Designing a minibinder against a VOC domain protein

The surface covered by the binder was a stretch of beta strands and their flanking loops on a VOC domain-containing protein from the Terrabacteria group. It mixed methionines, aromatic rings and branched side chains with scattered charges. The binder was a 75-residue helical protein. All structures and outcomes here were computed, and none was checked by experiment.

Target sequence: MPNPVTWFEIMGKDSAGLQQFYRDVFGWKMSVPVAEMGNYSMLEDHEPGIGGGLGDEMGGGNRVSVYVSVDDPQRYLDKAARAGAEVLMPVTTITPDTTIAMFRDPAGNVTGIMKASPRPQQSTARRASSPTRARRSAASGRKKATGRKTSARKKSTTRSARGGRTRRRR

Starting binder: MTSEEIEELFEEFREEGLSPVEAVIEVFEELYEEGYEPTLEIFGALKKLAKEYGDPDAYDIVRHAWVAVPYHENR

Backbone model:
């Protein structure tokens, strides 16, 4: 299976002007911008092309980025890291249906990874579709740095080795 | 959870020494473990915090998570 680009982003300081530019040049139909997310606007009716969003770069610089859908985000993040990428976001599950990661390639470009879904979006309403999911120490996922919040048991000695937090039991 | 609760949680992680990126990730992990699905209010609160701490990588990961959640995408 190919690991397709399934989303793109064009980010810039003048997001409204940028959105208007692409509407004027290519006739892109775009959603109402979402103020809470940096005036982000998404392409509508883009098939058979790739969907994408345009919004405010918010300090990261003007850029065009891509997001790749893969069957196993951890495998491809590891592969990217072995090839010289910097891991920006380890594999993280946001909802039962959404697992993502992010890296910066050796040239400095940010690339997103999303776990492929069998879409379209009919839900089977399963979270833990995987069986066990022990708490990877949450709020230990939480509470690990200097112990807070969680139950009393946090050890501050559990220091981060260098970068170890990401795999903290998680 | 409300945006105020999210902000308190984020700041607790920051006080523990986590970077803004690490704090965002920990908030997402806690929401997942508690069974909450993030709402636009939650994503917006996290984006605001990333901007306040001047961390473009934190903003990028909040945006990535928001874009990836299928409930706002149209097929």
């Amino acid at each position: 299976m190919p690991n397709p680009v399934t989303w793109f982003e064009i980010m810039g300081k003048d997001s409204a002007g940028l959105q208007q530019f692409y509407r004027d040049v290519f006739g892109w139909k775009m959603s109402v911008p979402v103020a809470e997310m940096g005036n982000y606007s998404m392409l509508e009716d883009h098939e058979p092309g790739i969907g994408g969003g345009l919004g405010d770069e918010m300090g990261g610089g003007n850029r065009v980025s891509v997001y790749v859908s893969v069957d196993d985000p951890q495998r491809y993040l590891d592969k990217a890291a072995r090839a010289g990428a910097e891991v920006l976001m380890p594999v993280t599950t946001i909802t039962p249906d959404t697992t993502i990661a992010m890296f910066r390639d050796p040239a400095g470009n940010v690339t997103g990874i999303m776990k492929a879904s069998p879409r379209p979006q009919q839900s089977t309403a399963r979270r833990a579709s995987s069986p066990t999911r022990a708490r990877r120490s949450a709020a230990s996922g939480r509470k690990k740095a200097t112990g807070r919040k969680t139950s009393a048991r946090k050890k501050s000695t559990t220091r981060s080795a260098r970068g170890g937090r990401t795999r903290r039991r998680r | 959870m409300t945006s105020e609760e999210i902000e308190e949680l984020f700041e607790e992680f920051r006080e523990e020494g986590l970077s803004p990126v690490e704090a965002v990730i920990e908030v997402f992990e806690e929401l997942y473990e508690e069974g909450y699905e993030p709402t636009l209010e939650i994503f917006g609160a996290l984006k605001k915090l990333a901007k306040e701490y001047g961390d473009p990588d934190a903003y990028d990961i909040v945006r990535h998570a928001w874009v990836a959640v299928p409930y706002h995408e149209n097929r």

The starting design laid helix 4 across the strands, with helices 2 and 3 making contacts alongside. Each candidate was made from the incumbent, the best design so far, and compared with it. Below, target residues are always labelled as such; all others belong to the binder.

1. I25L, H64L and W66Y together ranked far worse. In helix 2, L25 still met target M89 and P90. In helix 4, L64 lost the histidine's hydrogen bonds to the backbone of target A101 and I113, while Y66 lost the tryptophan's contacts with target V34 and Y40. The pose shifted, and no single loss could be blamed.

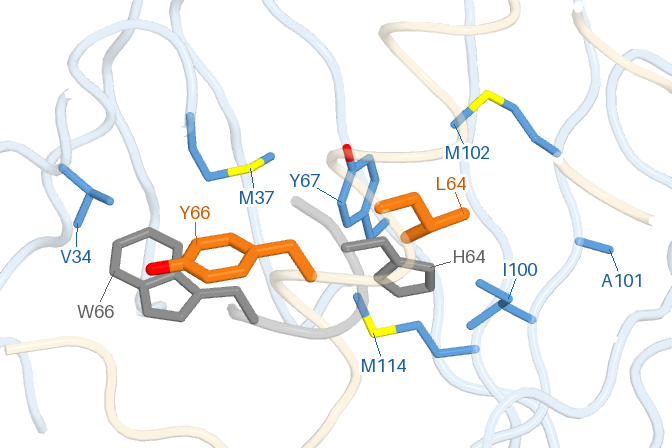
H64L and W66Y near target V34, M37, Y67 and M102, with old side chains gray, new ones orange and target residues blue. The close-ups each come from a single predicted structure, whose polar contacts are dashed; the text counts only contacts that most of the models share.

2. With K47R, R63P and H64M, the modelled interaction became far weaker, and no reliable pose emerged. R63 had formed a salt bridge with target E9. Proline cannot make that bridge and also disrupts helical hydrogen bonding, so damage to helix 4 was a plausible, though unisolated, cause.

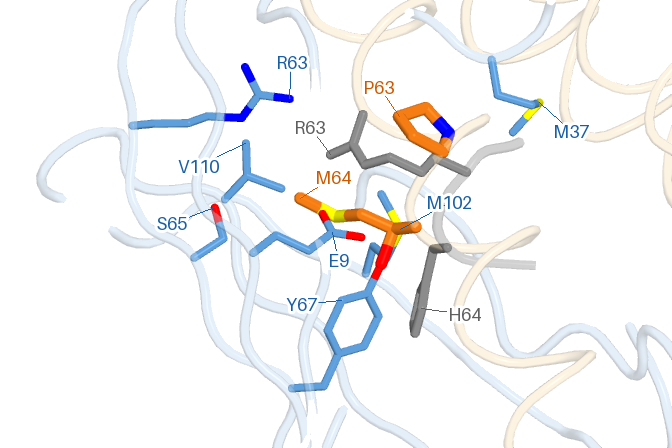
H64M and R63P near target E9, R63, Y67 and M102.

3. The candidate carrying G44A, R63M and P70W ranked better and became the incumbent. M63 lay against target M37 and Y40, giving up the bridge to target E9 but also removing a positive charge from beside target R63. P70 had only grazed target T98, whereas W70 packed against target W7 and M42. In helix 3, A44 settled on target E36 as the pose shifted. Hydrophobic packing and relief of repulsion may both have contributed.

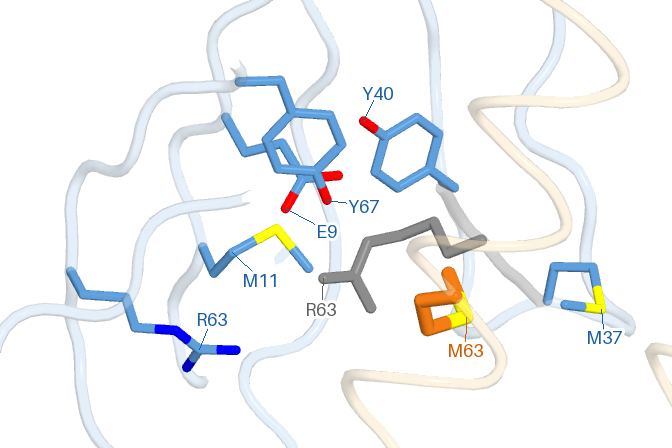
R63M among target E9, M37, Y40 and R63.

4. L40M, Y59L and Y71N were expected to hurt badly, and the complex could not be modelled with confidence. L40 had rested on target V34 and M37, Y59 on target M58, and Y71 on target W7 and M114. Removing both aromatic rings from helix 4 probably sacrificed useful nonpolar surface.

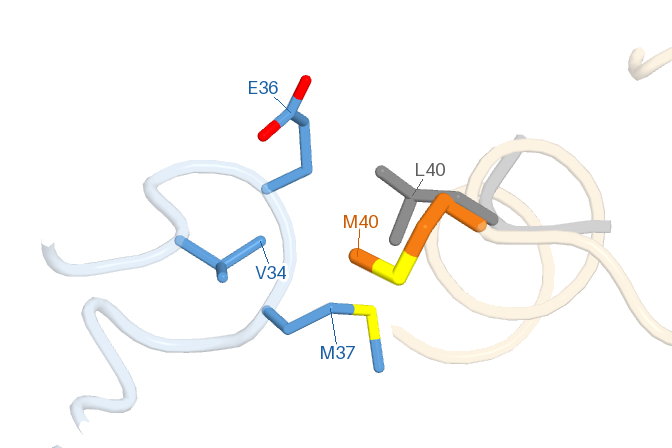
L40M, laid onto the incumbent's pose, near target V34, E36 and M37.

5. Combining E29W, E30W, P56S and I61T ranked far worse and left the binder's placement uncertain. The helix 2 glutamates had hardly reached the target, but P56 had touched target G59, and I61 had sat against target M89 and M102. A smaller, more polar threonine may have suited those methionines poorly.

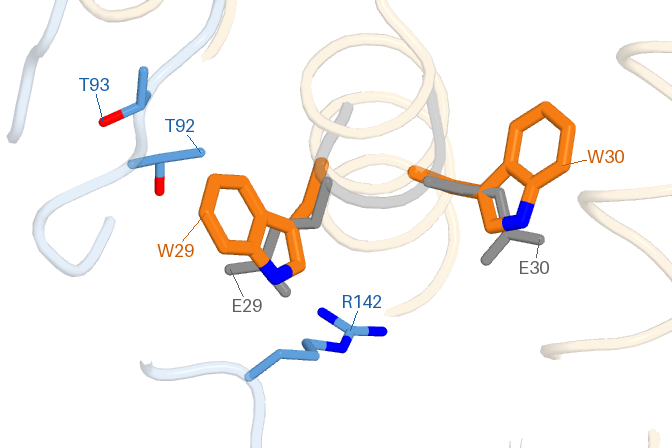
E29W and E30W, laid onto the incumbent's pose, with target T92, T93 and R142.

6. E15A, P56Q, H64G and W66R left the ranking about level, so the incumbent stayed. Position 15 remained off the interface, and Q56 hydrogen-bonded to the backbone of target G60. G64 lost the histidine's hydrogen bonds and most of its packing, and R66 kept only target M37. The shifted pose brought F28 onto target M89 and I61 onto target L88, perhaps compensating. Similar losses at 64 and 66 therefore could not simply explain candidate 1.

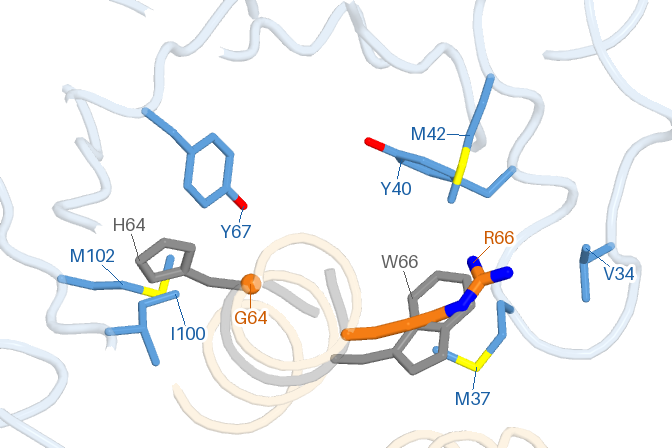
H64G and W66R with target M37, Y40, Y67 and M102.

7. Under E15D, I61K and R75W, the modelled interaction weakened sharply, with no dependable pose. E15 had made no lasting contact, and the terminal R75 had lain beside target R119, a like charge. I61K was the likeliest suspect, since it put a charge where isoleucine had met target methionines.

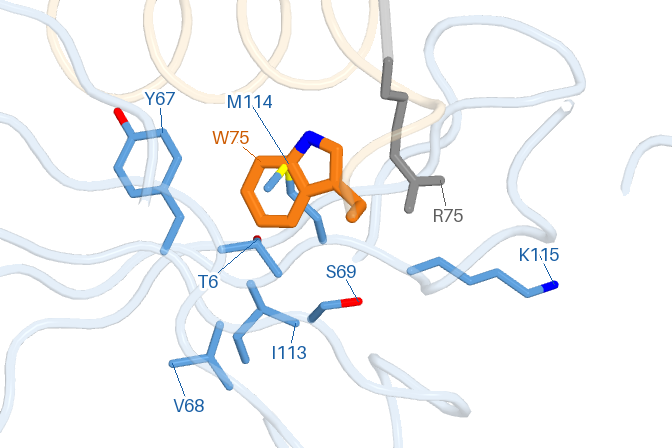
R75W, laid onto the incumbent's pose, with target T6, Y67, M114 and K115.

8. F28Y, F43Y and Y71G ranked far worse, and no convincing complex formed in the model. F28 had packed against target I94 and F43 against target M37, nonpolar settings where added hydroxyls might be awkward. Glycine also removed the ring that had covered target W7 and M114.

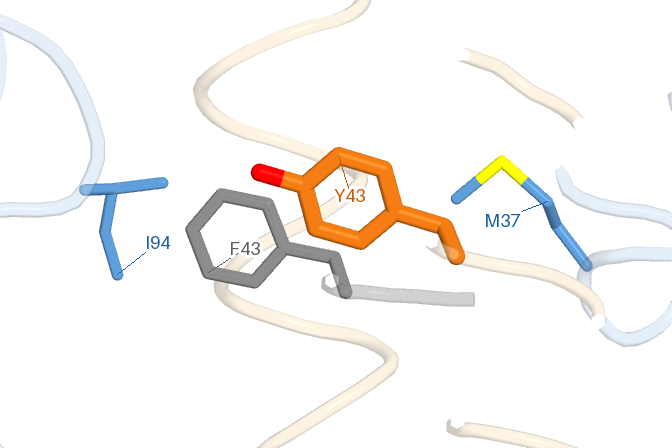
F43Y with target M37 and I94.

9. The set E15L, E26K, F28R and P38G was expected to hurt greatly and gave no trustworthy pose. Neither glutamate had held the target, but F28 and the loop residue P38 had both touched target I94. A charged arginine and a flexible glycine probably made poor replacements around that hydrophobic side chain.

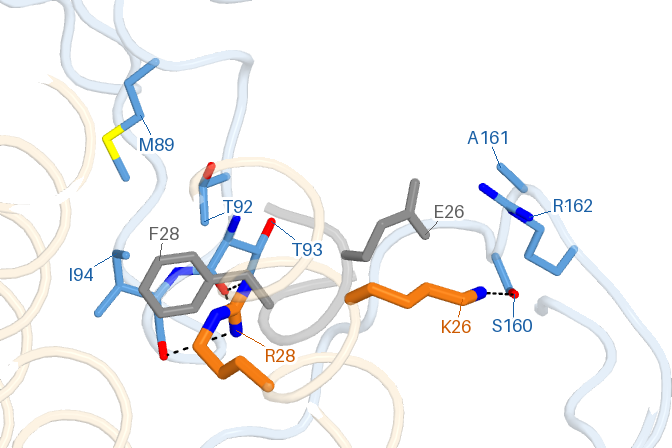
F28R and E26K with target M89, T92, T93 and I94.

10. V69Q, W70M and H72R, all in helix 4, ranked worse. Valine had fitted against target I94, T95 and T98, whereas glutamine only brushed the threonines. M70 kept target M42 but lost target W7. R72 traded contacts with target M114 and K115 for hydrogen bonds to target S117 and the backbone of target D97. The new polar contacts apparently did not repay the lost packing.

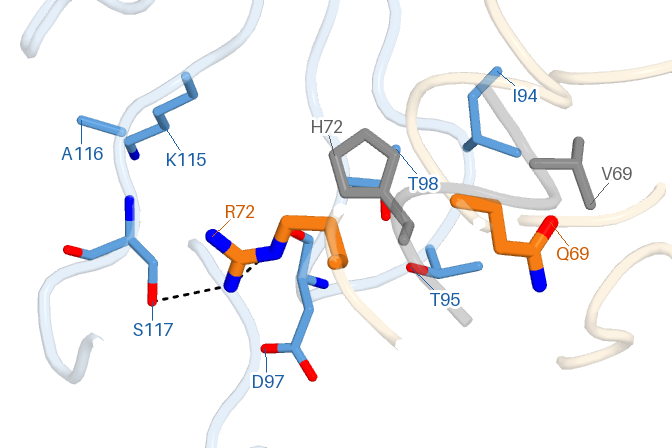
H72R and V69Q near target I94, T95, D97, T98 and S117.

11. With F43W, K51V, D60W and M63W, the modelled interaction was far weaker and the pose unresolved. D60W removed a salt bridge to target R63, and K51V shortened a side chain that had reached target M58. The tryptophans at 43 and 63 may have crowded target M37, which both original residues had touched.

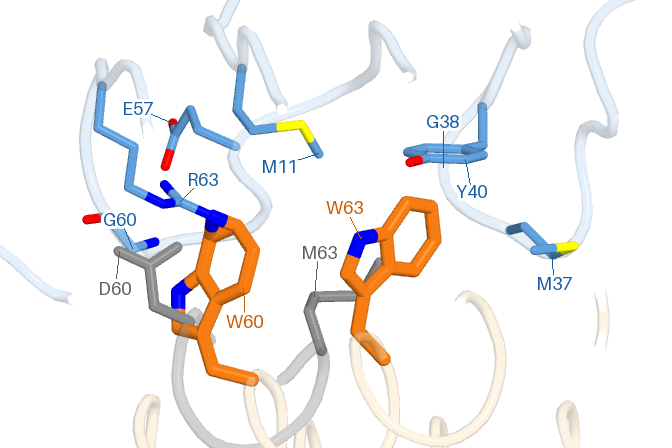
M63W and D60W with target M11, M37, Y40 and R63.

12. K47V, D57Y and A65G ranked far worse. The binder adopted a different pose, in which V47 kept target M37 but lost target E36, and G65 scarcely reached target I94. Y57 packed against target L88 and M102, but offered target R104 a hydrogen bond in place of aspartate's salt bridge. Glycine may also have loosened helix 4.

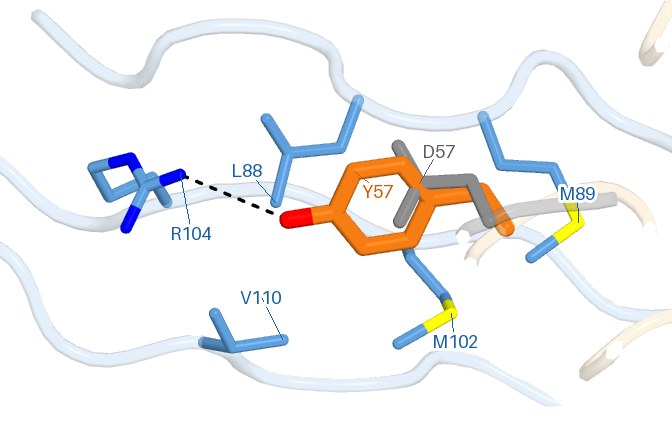
D57Y with target L88, M102 and R104, the old binder laid onto the new pose.

13. K47R, K51I, H64G and H72S strengthened the modelled interaction, making this candidate the incumbent. In helix 3, R47 lay on target M37, and I51 gave target M58 a nonpolar partner. G64 made little contact, while S72 hydrogen-bonded to target T98 and the backbone of target D97. The pose shifted, adding contacts from F28 to target M89, A68 to target I100 and Y59 to the backbone of target D56. Removing bulk at 64 may have let helix 4 reseat, although candidate 6 had carried H64G without a net gain.

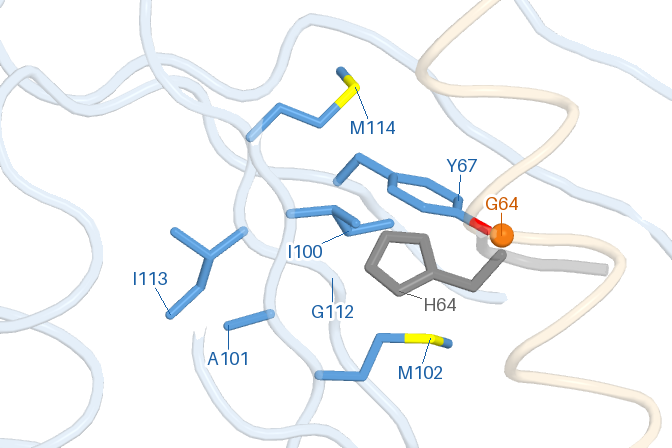
H64G with target Y67, I100, A101, M102 and I113.

14. P38F, R47H and G64K were expected to hurt. F38 still met target I94, and H47 added a hydrogen bond to the backbone of target G38. K64 gained a salt bridge to target E9 and a hydrogen bond to target S65, but A68 left target I100 and E37 left target T95. Refilling position 64 may have displaced neighbouring packing.

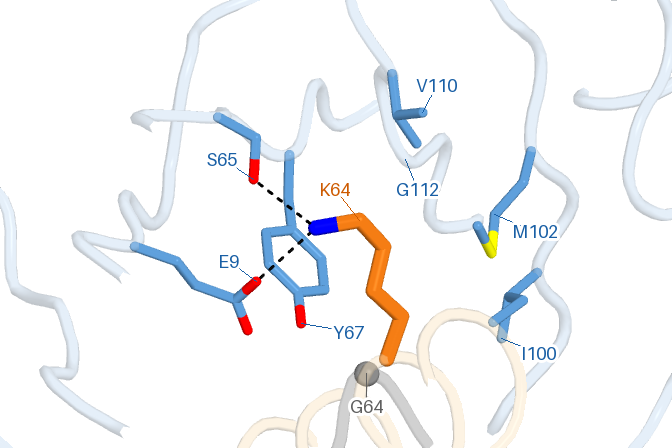
G64K with target E9, S65, Y67 and M102.

15. The mutations I25T, E26R, Y71F and R75S ranked about the same and were not kept. T25 held target P90 but lost target M89, and positions 26 and 75 made little or no contact. F71 retained the tyrosine's packing against target T6, W7 and M114, suggesting that the ring mattered more than the hydroxyl.

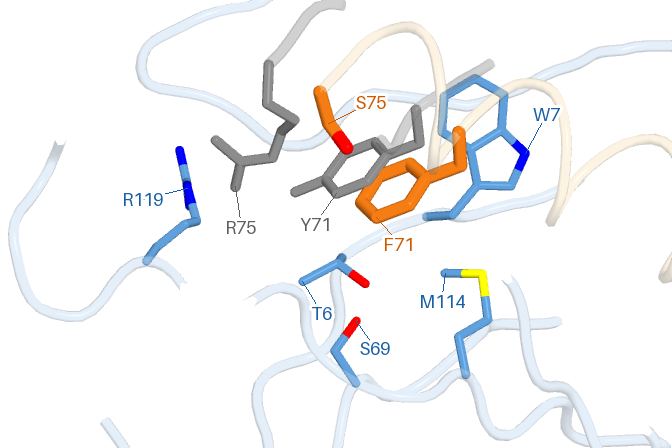
Y71F and R75S with target T6, W7, M114 and R119.

16. P38R, A44W, E73R and N74E made the modelled interaction far weaker. R38 lost proline's contact with target I94, W44 pressed against target E36, and positions 73 and 74 stayed clear of the target. In the shifted pose, L40 left target V34 and Y71 left target T6, despite a new salt bridge from E16 to target R165. The bulk at 44 or the altered loop may have unsettled the fit.

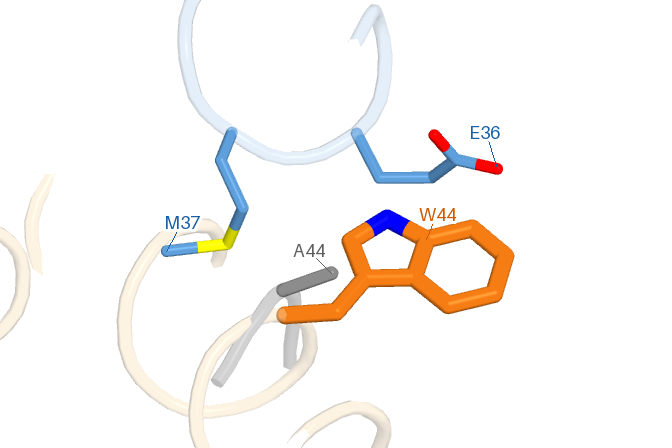
A44W with target E36 and M37, the old binder laid onto the new pose.

17. M63T, V69I and W70Q ranked worse. I69 kept all of valine's partners, but the shorter T63 lost target M37 and Q70 lost target W7. As in candidate 10, replacing W70 accompanied a decline, consistent with a useful aromatic contact, though neither candidate tested it alone.

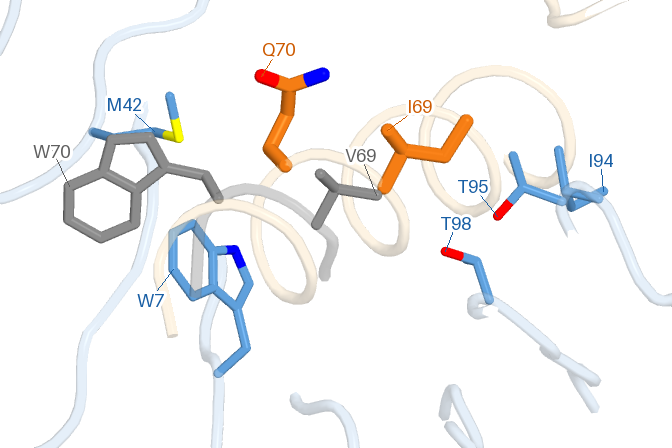
V69I and W70Q with target W7, M42, I94, T95 and T98.

18. E37K, S72G and E73D left the modelled interaction essentially unchanged, and the incumbent stood. K37 still touched target T95 despite the charge reversal, and D73 made no steady contact. G72 lost the serine's hydrogen bonds, which suggested that they were dispensable in this combination.

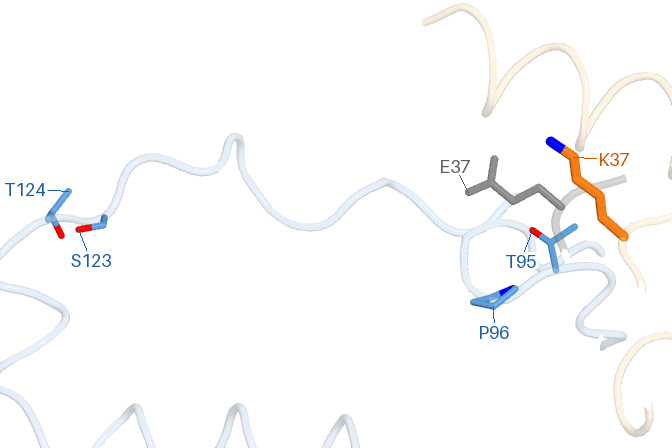
E37K with target T95 and P96.

The best design was candidate 13, which carried G44A, K47R, K51I, R63M, H64G, P70W and H72S. It ranked far better than the start and had a confidently predicted interface.

Final binder: MTSEEIEELFEEFREEGLSPVEAVIEVFEELYEEGYEPTLEIFAALRKLAIEYGDPDAYDIVMGAWVAVWYSENR

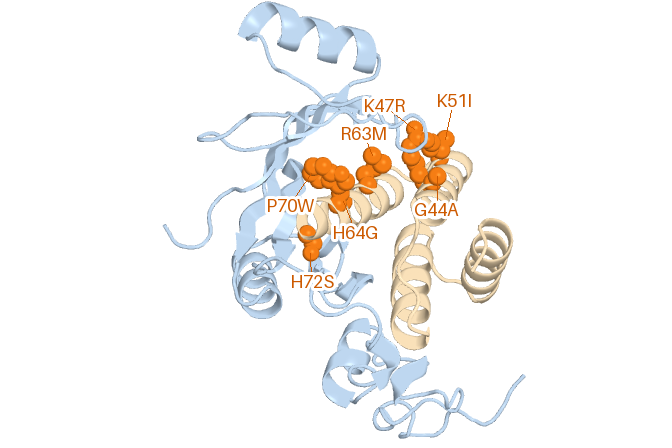
The final complex, with the target pale blue, the binder pale orange and side chains that differ from the start as orange spheres.

Because mutations always came in groups, the preferences at individual positions remained inferences. The predictions favored broad hydrophobic coverage, led by helix 4: tryptophan at 70 against target W7 and M42, an aromatic ring at 71 against target W7 and M114, methionine at 63 against target M37 and Y40, and isoleucine at 61 against target M89. F28, P38, A65 and V69 surrounded target I94, while L40, F43 and W66 covered target M37, and I51 and Y59 met target M58. The favored designs also kept aspartates at 57 and 60, opposite target R104 and R63, and the best had small residues at 44, 64 and 72.

The predictions disfavored combinations that put polar or charged side chains at 28, 61 or 69, removed the rings at 70 or 71, placed proline at 63, or added bulk at 44 or in place of G64. New hydrogen bonds and salt bridges did not rescue candidates that gave up nonpolar packing.